Edits to an antibody Fv against an Enterococcus integron-associated protein

The target is an integron-associated effector binding protein domain-containing protein from Enterococcus, and the sequence shown may be one domain of it. The site lies mostly on strands and a loop, with a helical stretch alongside.

Target sequence: MSFNIEHLDNEVITGKQYKFAIPKTPEDFAEVNNQKLEILPTEKKSIRAIIINDPDESNGTYKYFVEDSEGNRTFTLQTGDYAVFTGPWETLADIDNFIGASYGELYQSPEYEIGGTNNIQLLDFENKKIILKLPAVSK

Starting Fv: VH: EVQLVQSGAEVKKPGESLKISCKGSGYTFTEYEIGWVRQMPGKGLEWMGIILPDVGYTRYSPSFQGQVTISADKSITTAYLQWSSLKASDTAMYYCARYDLDRGLDYWGQGTLVTVSS VL: DIVMTQTPLSSPVTLGQPASISCRSSQSLQDDDGTNLLSWLQQRPGQPPRLLIYDASTRFSGVPDRFSGSGAGTDFTLKISRVEAEDVGVYYCMQYHRMPLTFGGGTKVEIK

In silico complex, binder last:
């Protein structure tokens, strides 16, 4: 698959934040996805979610920030360039596979490298699409 | 210790502007949001809105959206509540409070009494 | 908005006797980790509110152990095991599970 580069400006978003174990096995991925199904606002047409990784403070977990105007937390999206991937999905497992494939594509790029640990997910529940934005910097 | 110190009482007339302040000390000001709470005479507590001082991001209660302006100056660790045109119904005690994600509104200022009368 | 309903409106008590205050929310205040995002505030006459209890049952620093909180989901209780003269005032519950933050209507505790 191919990707385009998009520049994003700083943005403060509001939402709810969740903590999940970093999955290692197929059973781990399924368990995390069951937990996500309980919290995702699937009645909406689409949502924005952020995977937050802190390599200095990770204890085998990551944070999942779901944008929600009534949420009790804020998160600041960092300005910079992002590699943008778009694809279809039917299940959360399809999204997991798509994310992995997208990181693989960016890793192999001759022009860009991975520029950070957080990623942006635009989940379209109506059209069953994901837009994934990965931090990227020029080589 | 953590302290929030508010500006003094105000006596104003309808139509006048006003800006009251809340100075934080004893903690890293930019790491916590500051909320504003109204208490009308003899009434309960009403949340007005909140600001993240680091970037100036605000959220307002629907009841107060467009009625007041919340701002902050992080260089002097101070948050503000401002009216462009006061009404007699704005007569109340106004508190600032620090918002903590785990505790809610954990430290409170001493209050600023605003009296608006003709 | 999450509506907070507090009872009783007034609680006159004999010095040294217990007091109990109820708070109910229109929606669950329980987060996905089991935390209940509810706090109790005390406002003594002529003073600002102060935090007593957060997470439904955890006492804030410096709060005497005669204050205790319990409950989960939508039903919460503040108890004062033996009311002292300094406990006179109005008590509010507050939810911080969702914005806007909302308060109960208050319960006045006074010595009879």

All structures and changes in binding described here come from computation, not measurement. Numbering is sequential along each chain. Binder residues are marked VH or VL, and unmarked residues are the target's. Each variant is compared with its parent, the best design up to that point.

1. Does VL R98S make this Fv a weaker binder of the target? Prediction: Yes, far weaker. In the parent, VL R98 of CDR-L3 forms salt bridges with D68 and E70 and rests against E70. Serine is short and uncharged, so it probably cannot engage this acidic loop, and the variant has no reliable modelled pose. The parent is kept.

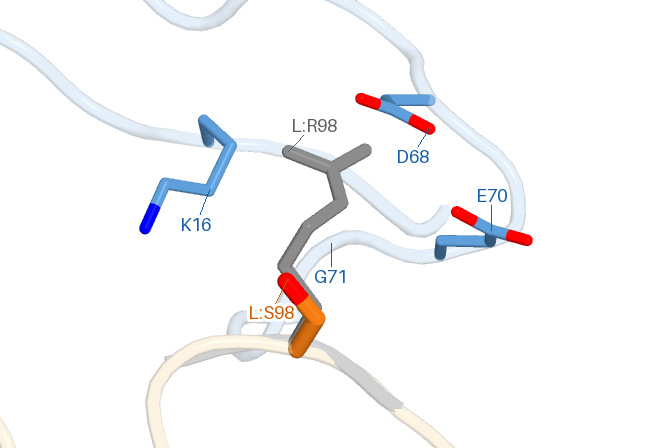
VL R98S laid onto the parent's pose near K16, D68, E70 and G71, with the old side chain gray, the new one orange and target residues blue. Each close-up shows one of several predicted models, with close polar atoms joined by dashes; some don't hold up in repeat predictions, and the text doesn't count them.

2. True or false: compared with the parent, VL R98K changes binding very little. Prediction: False; binding deteriorates sharply. Lysine keeps the positive charge, yet the Fv can no longer be placed with confidence. This suggests that D68 and E70 need the reach and broad hydrogen-bonding head of arginine as well as its charge. The edit is dropped.

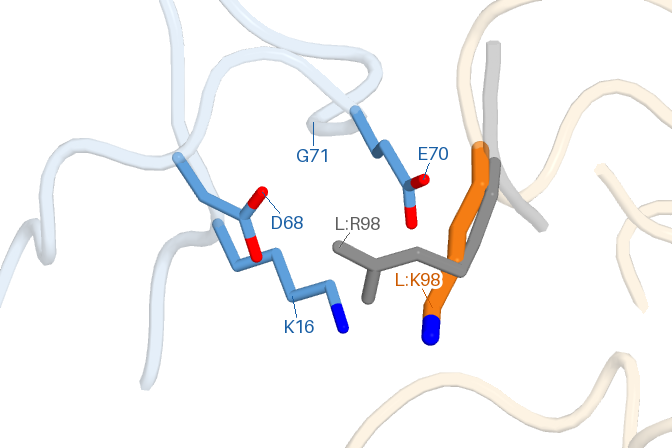
VL R98K beside target residues K16, D68, E70 and G71.

3. Is it correct to say that the VH Y57W/VL R98W variant outperforms the parent in binding? Prediction: Incorrect; it underperforms by a wide margin. VH Y57, in CDR-H2, lies against V12, T14 and T74 in the parent, while the variant has no dependable pose. Losing the salt bridges of VL R98 could be enough to explain this, but the two edits cannot be separated. Neither is kept.

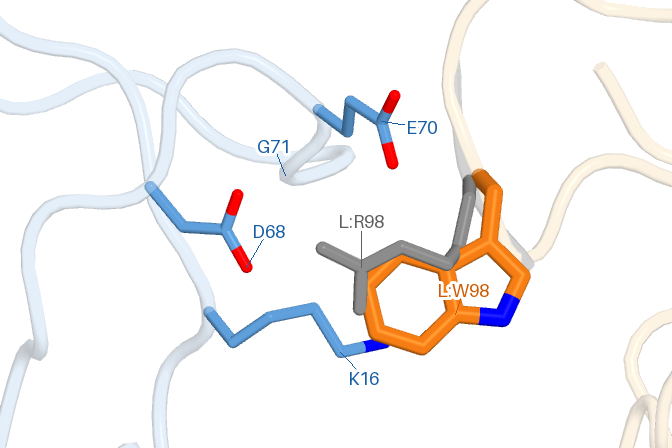
VL R98W laid onto the parent's pose, with K16, D68, E70 and G71.

4. True or false: the VL H97Y variant would outperform the parent in binding. Prediction: False, the two would roughly tie. VL H97, in CDR-L3, hydrogen-bonds to K16 through both backbone and side chain. Tyrosine keeps the backbone bond, trades the side-chain bond for packing against K16, and also bonds to N72 through its own backbone. These changes appear to cancel, and histidine stays.

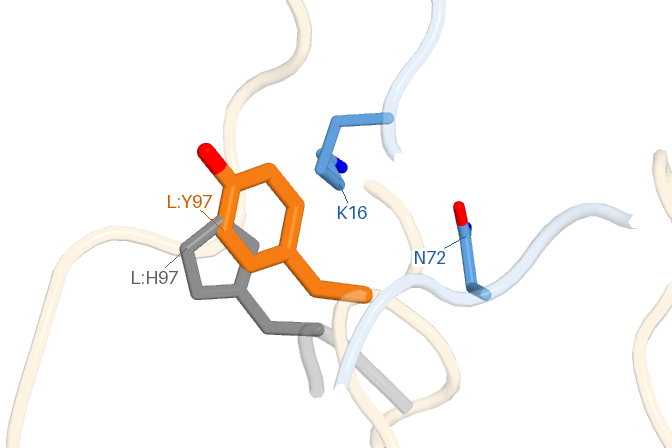
VL H97Y with target residues K16 and N72.

5. Does VH Y57W/R59N weaken binding to the target? Prediction: Yes, greatly. In the parent, both CDR-H2 residues touch T14, and VH R59 hydrogen-bonds to the backbone of G71. No trustworthy pose emerges for the variant. Asparagine may be too short to reach G71, or tryptophan too bulky for the strand surface, or both. The parent stands.

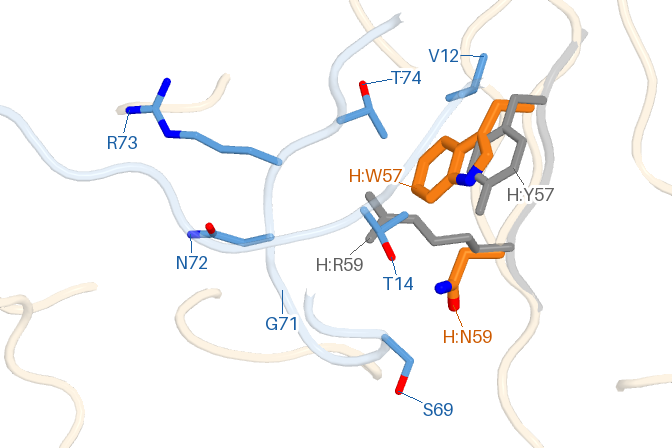
VH Y57W/R59N overlaid on the parent's pose near V12, T14, G71 and T74.

6. True or false: VL L37H/H97T leaves binding much as it is in the parent. Prediction: False; binding falls off steeply. VL L37, in CDR-L1, only grazes N72, while VL H97 bonds to K16. The variant's placement is too uncertain to show new contacts. Threonine might lose the side-chain bond to K16, and a polar histidine might unsettle the leucine's surroundings, but neither edit is tested alone. Both are discarded.

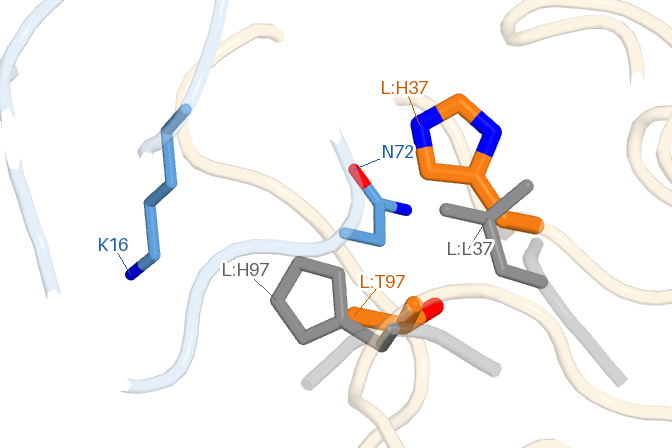
VL L37H/H97T with target residues K16 and N72.

7. Is it correct to say that the VL Y96W variant binds better than the parent? Prediction: Correct; it outperforms the parent. Either residue at this CDR-L3 position hydrogen-bonds to N72 through its own backbone. Elsewhere, VH Y57 switches from packing against T14 to hydrogen-bonding with it. The contacts do not clearly explain the gain, though the larger ring may help support the loop. This variant becomes the parent.

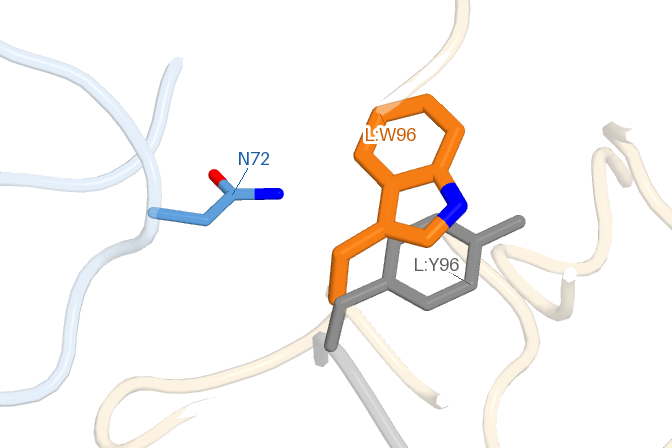
VL Y96W next to target residue N72.

8. True or false: the VH V55I variant would outperform the parent in binding. Prediction: False, it would fall far short. VH V55, in CDR-H2, makes only glancing contact with V12 in this parent. Isoleucine adds just one carbon, yet the variant lacks a convincing pose. The contacts do not account for so large a loss. Valine is retained.

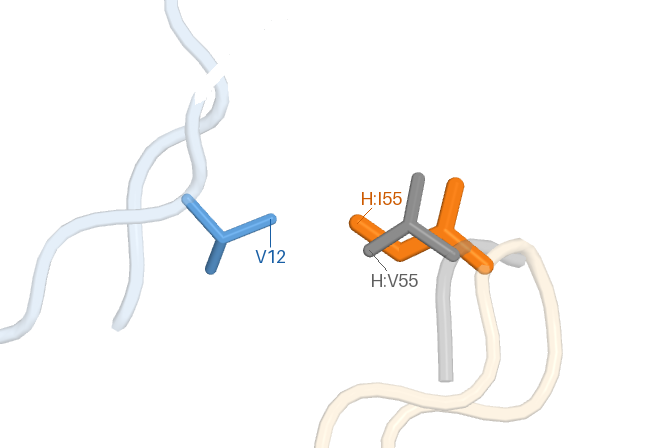
VH V55I next to target residue V12.

9. Does VH Y57F make the Fv a weaker binder? Prediction: No, a stronger one. The tyrosine lies against V12 and T74 and hydrogen-bonds to T14. Phenylalanine gives up that bond and packs against V12, T14 and T74 alike. Valine and the threonine methyl groups offer a nonpolar surface, which plausibly suits a ring with no hydroxyl to pull out of water. The edit is carried forward.

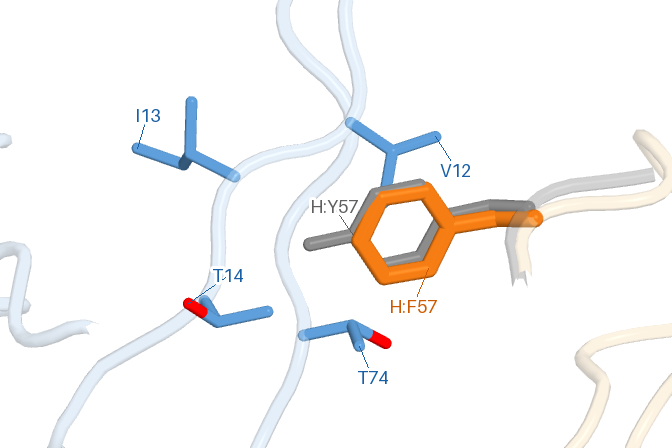
VH Y57F with target residues V12, I13, T14 and T74.

10. True or false: compared with the parent, VL M99H changes binding very little. Prediction: False; binding deteriorates severely. VL M99, in CDR-L3, shares a backbone-to-backbone hydrogen bond with E70 and nestles against E70 and N72. Histidine keeps the bond but loses the packing, and the backbone bonds from VL W96 to N72 and VL H97 to K16 also disappear. Flexible methionine seems to seat the whole loop in a way the rigid, polar ring cannot. Methionine stays.

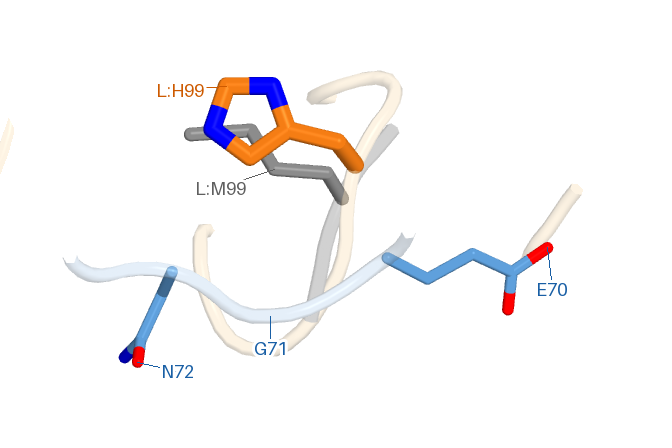
VL M99H with target residues E70, G71 and N72.

11. Is it correct to say that VH V55I/VL D32E outperforms the parent in binding? Prediction: Incorrect; it underperforms. VH I55 makes fuller contact with V12 than valine does. In CDR-L1, VL E32 keeps the aspartate's contact with Y18 and also reaches I39. Added contact does not explain a loss. A charge beside nonpolar I39 may be costly, but VH V55I fares poorly alone in an earlier parent and could be responsible. Neither edit is kept.

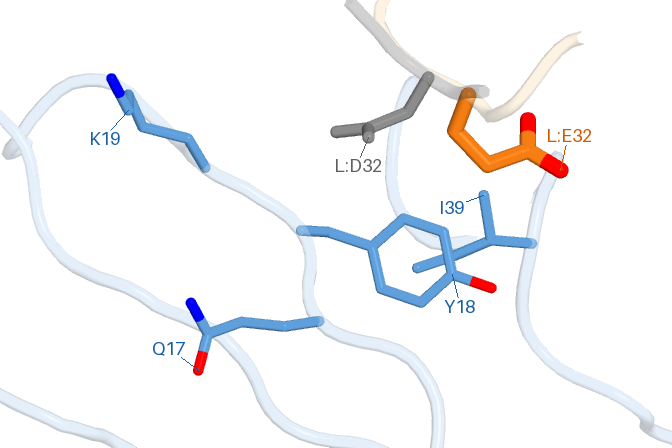
VL D32E with target residues Q17, Y18, K19 and I39.

12. True or false: the VH L101E/VL D32L variant would outperform the parent in binding. Prediction: True, it would. In CDR-H3, VH L101 simply leans on R73. Glutamate keeps that contact, adds a salt bridge to R73, and hydrogen-bonds from its own backbone to R73 and from its side chain to the backbone of T74. VH D102 also gains a salt bridge with R73. Meanwhile, VL L32 extends beyond Y18 to F20, E38 and I39, although VL M99 loses its packing against N72. An acid facing arginine and a leucine facing a largely hydrophobic patch both make chemical sense, so neither can claim the gain alone. Both pass into the new parent.

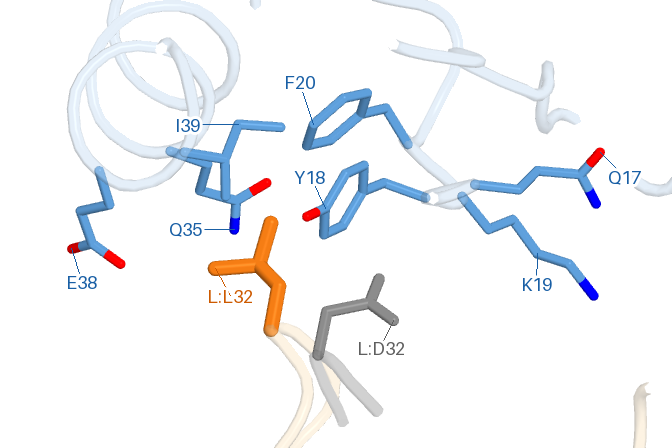
VL D32L with target residues including Y18, F20, E38 and I39.

13. Does VL W96Y make the Fv a weaker binder? Prediction: Yes, weaker. Restoring tyrosine preserves the backbone bond to N72, but VH E101 loses its hydrogen bonds to R73 and T74, and VL L32 loses touch with E38. Together with variant 7, this suggests that tryptophan acts indirectly, perhaps by positioning neighbouring loops. Tryptophan is retained.

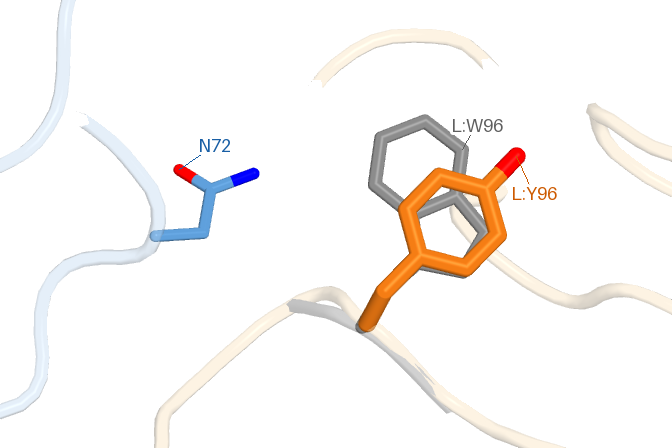
VL W96Y next to target residue N72.

14. True or false: VH R59I makes little difference to binding relative to the parent. Prediction: False; binding is much poorer. Isoleucine still touches T14, but its side chain cannot hydrogen-bond to the backbone of G71. That bond probably matters, which is consistent with variant 5, where this arginine is also replaced. The edit is dropped.

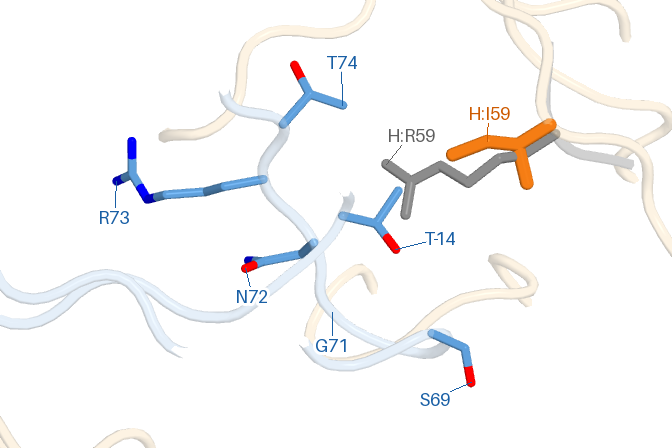
VH R59I with target residues including T14, G71 and N72.

The best design overall is variant 12, which carries VH Y57F/L101E and VL D32L/Y96W. It is predicted to bind far better than the starting Fv, and its interface is modelled with confidence.

Final Fv: VH: EVQLVQSGAEVKKPGESLKISCKGSGYTFTEYEIGWVRQMPGKGLEWMGIILPDVGFTRYSPSFQGQVTISADKSITTAYLQWSSLKASDTAMYYCARYDEDRGLDYWGQGTLVTVSS VL: DIVMTQTPLSSPVTLGQPASISCRSSQSLQDLDGTNLLSWLQQRPGQPPRLLIYDASTRFSGVPDRFSGSGAGTDFTLKISRVEAEDVGVYYCMQWHRMPLTFGGGTKVEIK

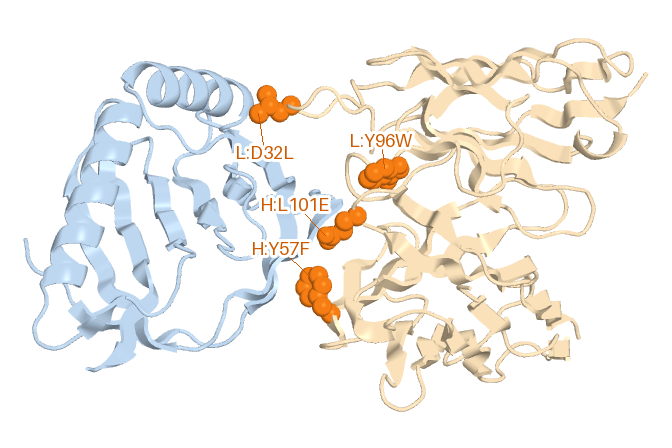
The whole final complex, with the target pale blue, the Fv pale orange and the side chains that differ from the start as orange spheres.

The predictions favor a binder that matches the site's charges. VL R98 pairs with D68 and E70, VH E101 and VH D102 with R73, and VL D31 with K16. Hydrogen bonds from VH R59 and VH Y99 to the backbones of G71 and N72, respectively, accompany these pairs.

They also favor nonpolar side chains at particular spots: phenylalanine at VH 57 over V12, T14 and T74, methionine at VL 99 against E70, and tryptophan at VL 96, apparently as a support. Leucine at VL 32, facing Y18, F20 and I39, is favored jointly with glutamate at VH 101. VL 97 accepts histidine or tyrosine beside K16.

The computed results argue against replacing VL R98, even with lysine, and against isoleucine at VH 59 or histidine at VL 99. They also favor keeping valine over isoleucine at VH 55, a reminder that a conservative edit is not always a safe one.